The starting design was a 79-residue minibinder that laid two helices against the bacterial addiction module toxin RelE.

Target sequence: MTLTTLYSGQEYIISALIINRHCLVQEFLLGLDKQSEVQILSLLKRTGDNGPSINGEKFKHLKGKIYELKTRTGVRVLSFFGEGKSLILTHGFFKPSKKKLQFEIGKAAEWEKTYQEHIKTQKKEKR

Starting binder sequence: SEERERIRRIFQELSDLLSRDATEAISLGAVDEFREALYLLMAAREFYQRVRSLEEARRAEEEFRREIERIRERLRRKQ

Modelled complex:
């Protein structure tokens, strides 16, 4: 598990997970229609430059450590906070049913646990 | 091996350059250039998995750097 930087903003670095040599977020972003791409890029820029919005309209807490970026076109990208001022994106999908959302939250939560274990291991190796 | 480590460093540097281009594209609202940078990033990762020699890696690096420069020229015109 590694990270790739998507946007280095004025306040936050927005990164995405690389799992088994694949970045699910980048694959998802390349498949979007133009309107959705414009909206998600604008949202990533605002999030990186100003920090995550706390009013919940476009950045919403879901469960545990998992947050959701949203566009009006129905794009959803799940995320969690990393070390320092960073937001780590796990994967994207279109507006889900409640059941699908719980499944996708579960996936993001497992990847967040793996991220924390990797960070712990790297800190021990530096000692 | 030392050759494999040199190949890894080539593709790490390409990835860093393309990530910087993607960030600049987001900052400028340059959607097409963002998509191109992202596509090249994925292409570089895929090529890295298949590359077998330093000579092959250096040839690919030359091609990727030409594409990176093309993207950067377009980004500069949008500033």
């Amino acid at each position: 598990m590694t990270l790739t930087t998507l946007y280095s903003g004025q306040e936050y670095i927005i990164s995405a997970l690389i799992i088994n040599r694949h970045c699910l977020v980048q694959e998802f972003l390349l498949g979007l229609d133009k309107q959705s791409e414009v909206q998600i890029l604008s949202l990533l820029k605002r999030t990186g430059d100003n920090g995550p919005s706390i009013n919940g309209e476009k950045f919403k807490h879901l469960k545990g450590k998992i947050y959701e970026l949203k566009t009006r076109t129905g794009v959803r990208v799940l995320s969690f906070f990393g070390e320092g001022k960073s937001l780590i994106l796990t994967h994207g999908f279109f507006k889900p049913s409640k059941k699908k959302l719980q499944f996708e939250i579960g996936k993001a939560a497992e990847w967040e646990k793996t991220y924390q274990e990797h960070i712990k291991t790297q800190k021990k190796e530096k000692r | 091996s030392e050759e494999r480590e040199r190949i890894r460093r080539i593709f790490q540097e390409l990835s860093d350059l393309l990530s910087r281009d993607a960030t600049e594209a987001i900052s400028l609202g340059a959607v097409d250039e963002f998509r191109e940078a992202l596509y090249l990033l994925m292409a570089a990762r895929e090529f890295y998995q298949r590359v077998r020699s330093l000579e092959e890696a250096r040839r690919a690096e030359e091609e990727f750097r030409r594409e990176i420069e093309r993207i950067r020229e377009r980004l500069r015109r949008k500033q």

On the binder's first helix, Thr23 and Ile26 met a target strand at Tyr7, with Ile26 also reaching the helical Leu41 and Lys45. The second helix ran from the target's Lys34 and Glu37, across Leu29 and Leu30, to Arg21 in a loop. All structures and binding effects described here were computed, not measured, however plausible they seem.

The first mutant, S27T+F34R, changed the binder's Ser27, which grazed the target's Tyr7 and Lys45, and Phe34, which lay against Leu29 and Leu41. It was predicted to bind far worse, and no reliable pose emerged. A charge between two leucines was the likelier culprit, although the mutations were not separated.

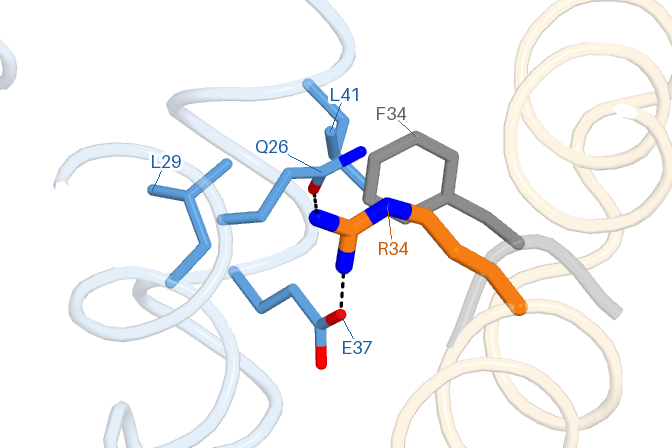
F34R near target Leu29, Glu37 and Leu41, with the old side chain in gray, the new in orange and target residues in blue. The close-ups each come from a single predicted structure, whose polar contacts are dashed; the discussion ignores those that don't recur across predictions.

T23L+R35M replaced the binder's Thr23, beside target Tyr7 and Ser8, and Arg35, which hydrogen-bonded to the Leu30 backbone and formed a salt bridge with Glu37. The pair was predicted to be very harmful, leaving the complex uncertain. Neither new side chain could supply the polar group it displaced, which may explain the loss.

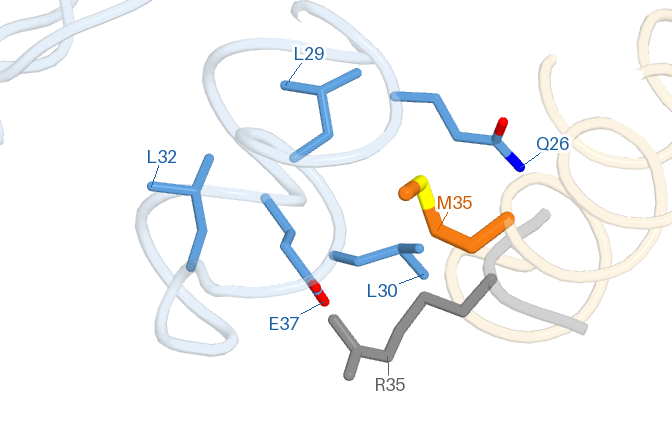
R35M with target Leu30, Leu32 and Glu37.

V31S+L38N altered two residues on the binder's second helix: Val31 touched the target's Lys34, Glu37 and Val38, and Leu38 touched Gln26 and Leu30. Predicted binding was worse. Ser31 hydrogen-bonded to Lys34 and Asn38 to Gln26, but these bonds apparently did not repay the lost nonpolar contact with Val38 and Leu30.

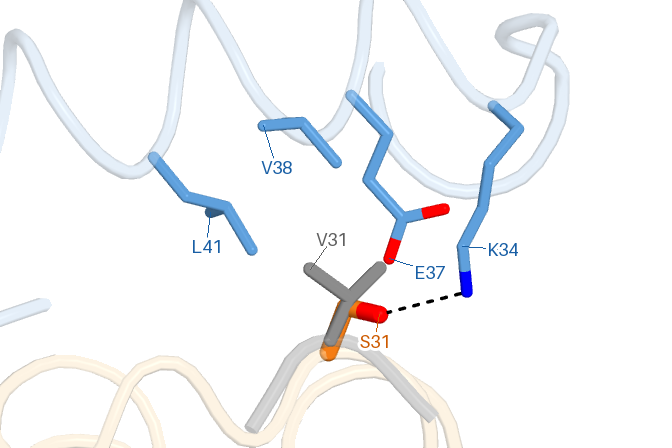
V31S with target Lys34, Glu37 and Val38.

L38F alone enlarged the binder residue resting on target Gln26 and Leu30. This mutant was predicted to bind far worse and could not be placed with confidence. A rigid aromatic ring may have been too bulky there.

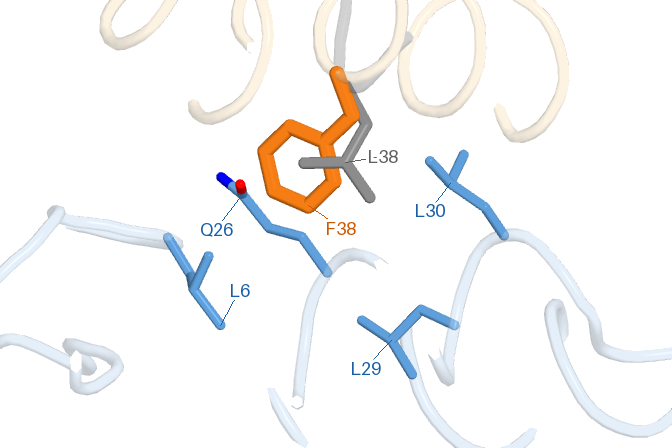
L38F with target Gln26, Leu29 and Leu30.

With V31K, lysine replaced the binder valine nestled among target Lys34, Glu37 and Val38. The mutation was predicted to be very harmful. Lys31 touched only Glu37, without forming a salt bridge, and binder Asp32 lost its own bridge to Lys34. The site seemed to prefer a compact nonpolar group to a long, charged one.

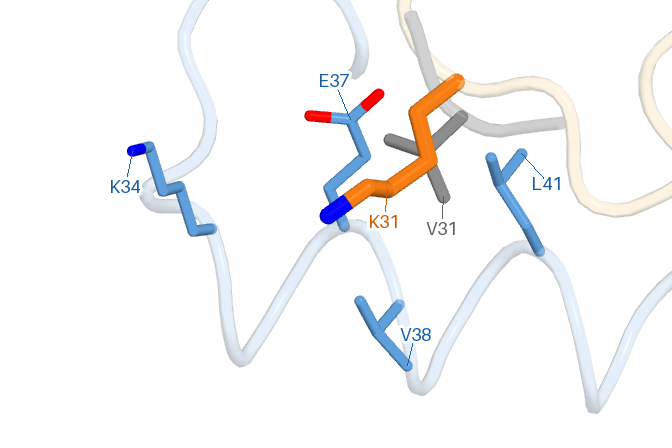
V31K with target Lys34, Glu37, Val38 and Leu41.

I26F put a ring where the binder's Ile26 fitted between target Tyr7, Leu41 and Lys45. Binding was predicted to be far worse, with no dependable pose. The space between strand and helix may have been too tight for phenylalanine.

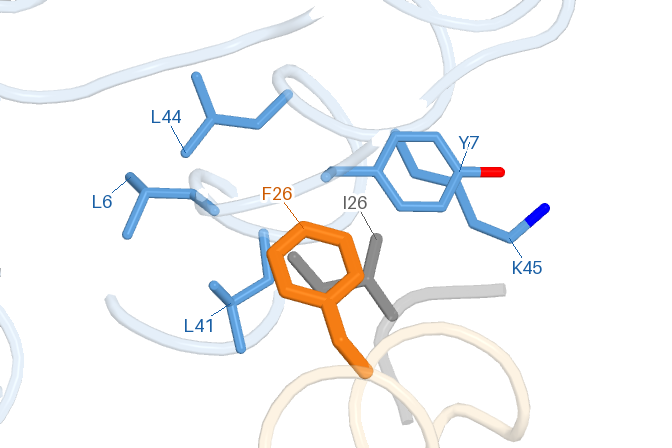
I26F with target Tyr7, Leu41 and Lys45.

Y39K+Q49E changed the binder's Tyr39, in marginal contact with target Leu30, and Gln49, hydrogen-bonded to Arg21. The mutant was predicted to bind better and became the parent sequence. Lys39 settled against Leu30, Glu49 formed a salt bridge with Arg21, and binder Arg45 gained contact with Ile18. Charge pairing offered a plausible reason, though either mutation could have contributed.

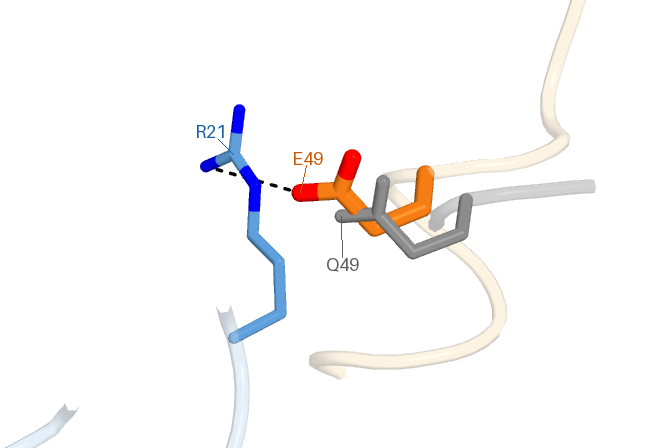
Q49E with target Arg21.

T23W+R35Y introduced aromatics at the binder's Thr23, now hydrogen-bonded to the target's Ser8 backbone, and Arg35, the partner of Leu30 and Glu37. Together they were predicted to be very harmful, and the model found no trustworthy arrangement. Crowding at the strand and loss of the positive charge were both possible causes.

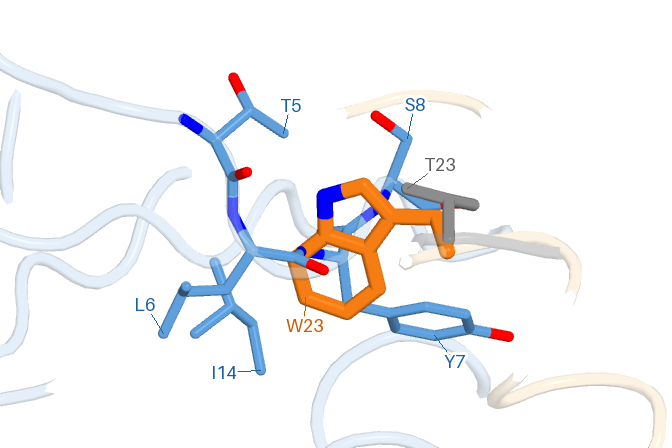
T23W, laid onto the parent's pose, with target Leu6, Tyr7 and Ser8.

R35K exchanged one basic residue for another where the binder bonded to the target's Leu30 backbone and Glu37. It was predicted to be harmless but no improvement, so arginine stayed. Lys35 still lay against Leu30 and Glu37 and hydrogen-bonded to the Leu32 backbone, without the salt bridge. A long, positive hydrogen-bond donor seemed to matter more than that particular bridge.

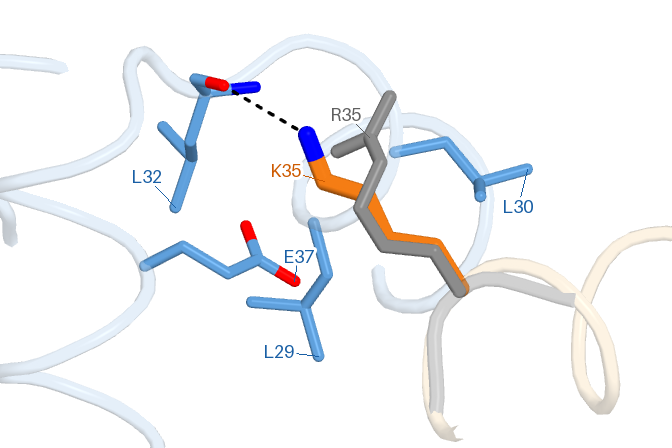
R35K with target Leu30, Leu32 and Glu37.

I26A+K39I shortened the binder residue contacting target Tyr7, Leu41 and Lys45 and replaced the lysine on Leu30. The mutant was predicted to bind far worse, and its placement was unresolved. Alanine probably left a gap between strand and helix, but Ile39 could have shared the blame.

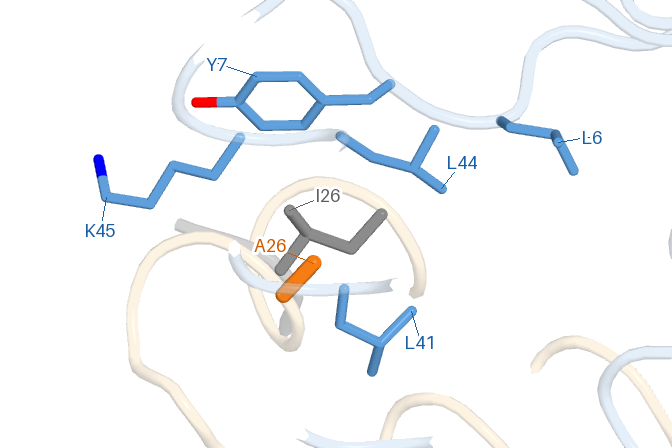
I26A, laid onto the parent's pose, with target Tyr7, Leu41 and Lys45.

I26F+R35Y combined two earlier mutations, at the binder's contact with target Tyr7, Leu41 and Lys45 and its link to Leu30 and Glu37. Predicted binding was far worse. Phe26 additionally reached Leu44, and Tyr35 touched Leu41 and hydrogen-bonded to the Leu29 backbone. However, the Glu37 salt bridge vanished and binder Thr23 lost its hold on Tyr7 and Ser8, suggesting that the rings made room by displacing the first helix.

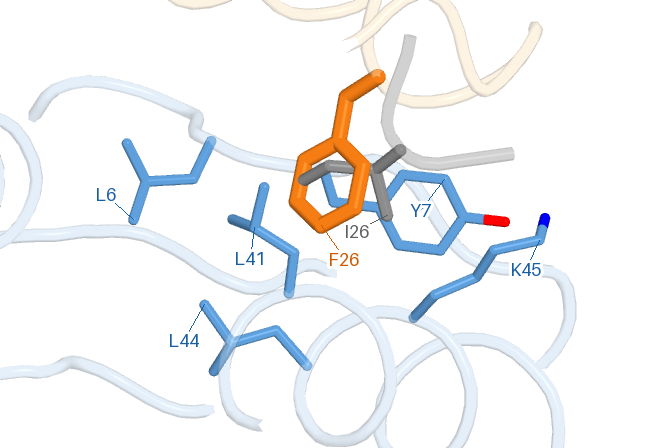
I26F with target Tyr7, Leu41, Leu44 and Lys45.

In F34Y+L38F, the binder's Phe34 had touched target Leu29 and Leu41, and its Leu38 had touched Gln26, Leu29 and Leu30. This pair was predicted to be very harmful. Tyr34 gained Glu37 and Phe38 gained Leu6, but both lost Leu29, perhaps because the larger groups could not seat properly. L38F had already been damaging alone, so the hydroxyl's own cost remained unknown.

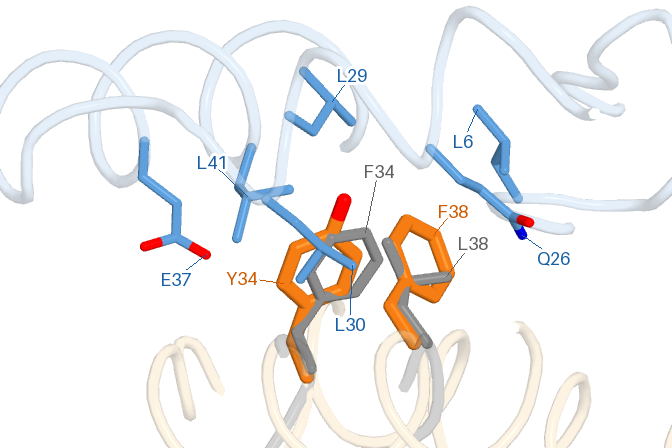
F34Y+L38F with target Leu6, Leu29, Leu30, Glu37 and Leu41.

L38I+K39R made conservative changes to the binder's Leu38, on target Gln26, Leu29 and Leu30, and Lys39, on Leu30. The combination was predicted to be helpful and was carried forward as the parent sequence. Ile38 kept Gln26 and Leu30 but gave up Leu29, while Arg39 only brushed Leu30. The contacts did not explain the gain.

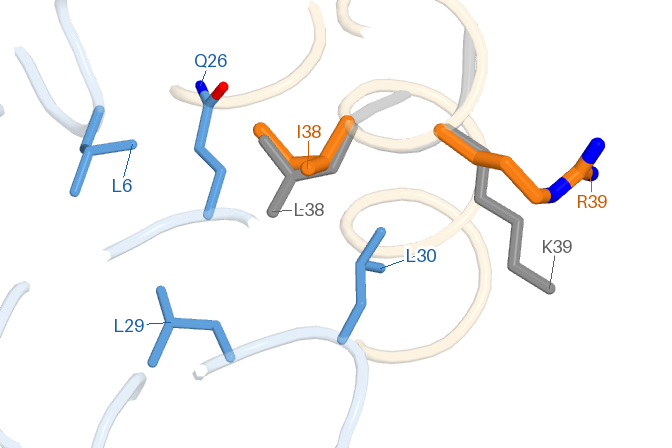
L38I+K39R with target Gln26, Leu29 and Leu30.

F34L+E49M removed the binder's ring from target Leu29 and Leu41 and its acid from Arg21. The mutant was predicted to bind far worse. Leu34 reached only Leu41, Met49 touched Arg21 without a salt bridge, and binder Thr23 shifted its hydrogen bond from Ser8 to Leu6. Reduced packing and lost charge pairing may both have mattered.

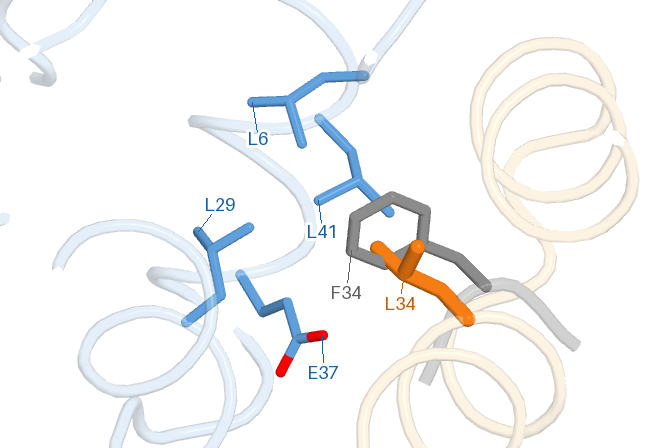
F34L with target Leu29 and Leu41.

R39K+R45W restored lysine at the binder's edge near target Leu30 and replaced Arg45, which hydrogen-bonded to Thr4 and Gln26 and touched Ile18. Binding was predicted to be worse. Lys39 leaned on Leu30, while Trp45 turned to Arg21 and formed neither hydrogen bond. Since lysine had served in an earlier parent, those missing bonds were the stronger suspect, though not an isolated cause.

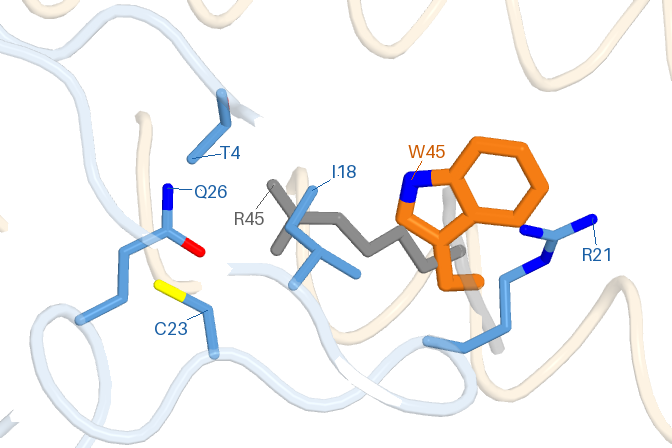
R45W with target Thr4, Ile18, Arg21 and Gln26.

F34M+E49I again changed the binder's Phe34, on target Leu29 and Leu41, and Glu49, paired with Arg21. These mutations were predicted to be very harmful. Met34 touched Glu37 and Leu41 but missed Leu29, Ile49 offered Arg21 no charge, and binder Thr23 lost its bond to Ser8. The flexible methionine perhaps filled the site less well than the ring, but its effect could not be separated from that of Ile49.

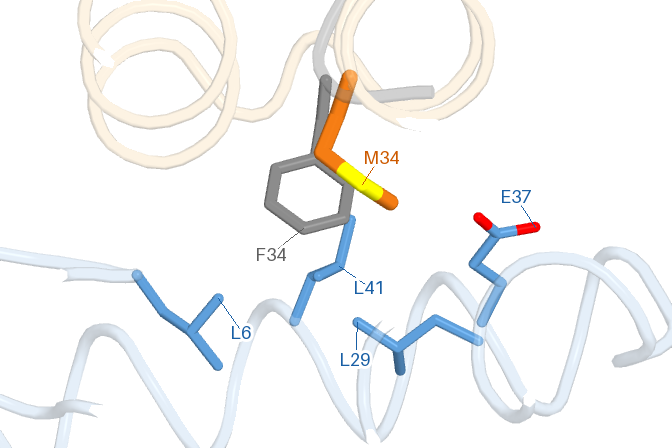
F34M with target Leu29, Glu37 and Leu41.

A22L lengthened a residue on the binder's first helix that had scarcely reached target Leu6. It was predicted to bind better and was kept. Leu22 made proper contact with Leu6, probably covering nonpolar surface that alanine had left open. Elsewhere, binder Arg35 gained a hydrogen bond to the Leu32 backbone, and Arg39 settled on Leu30 as Met42 left it.

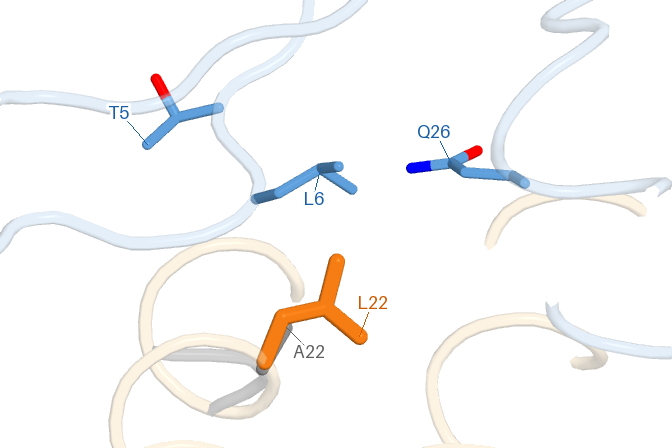
A22L with target Thr5, Leu6 and Gln26.

The best design overall was therefore A22L+L38I+Y39R+Q49E, which was predicted to bind far better than the start and had a confidently modelled interface.

Final binder sequence: SEERERIRRIFQELSDLLSRDLTEAISLGAVDEFREAIRLLMAAREFYERVRSLEEARRAEEEFRREIERIRERLRRKQ

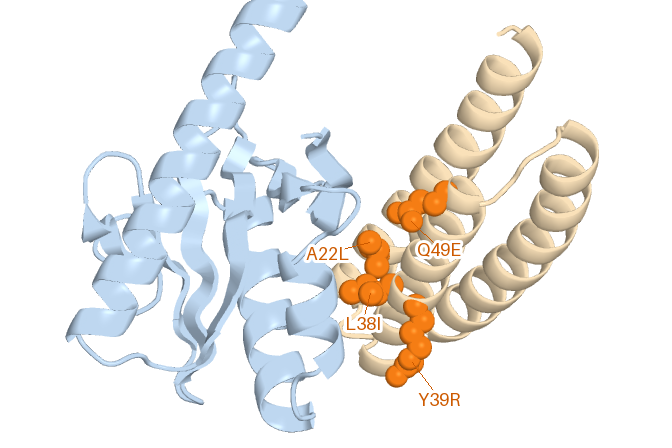
The final complex, with the target in pale blue, the binder in pale orange and side chains that differ from the start as orange spheres.

Against RelE, the predictions favored a closely fitted nonpolar core: binder Leu22 on target Leu6, Ile26 between Tyr7 and Leu41, Val31 by Val38, Phe34 across Leu29 and Leu41, and an aliphatic Ile38 or Leu38 on Leu30. Around it they favored the small, polar Thr23 at the Ser8 backbone, arginine or lysine at binder position 35 near Glu37, and Arg45 bonding to Thr4 and Gln26. Arg39 by target Leu30 and Glu49 by Arg21 each arrived in a helpful pair, so their individual value stayed uncertain, and the Glu49 salt bridge was absent from the final model.

The changes to avoid were aromatic rings at binder positions 26 and 38 and lysine at 31, each predicted to be harmful alone. Replacing Thr23, Phe34 or Arg45, or removing the charge at 35 or 49, also fared poorly, though only in paired mutations. The predictions favored filling unused space beside the core while keeping the size and chemistry of residues that already fitted.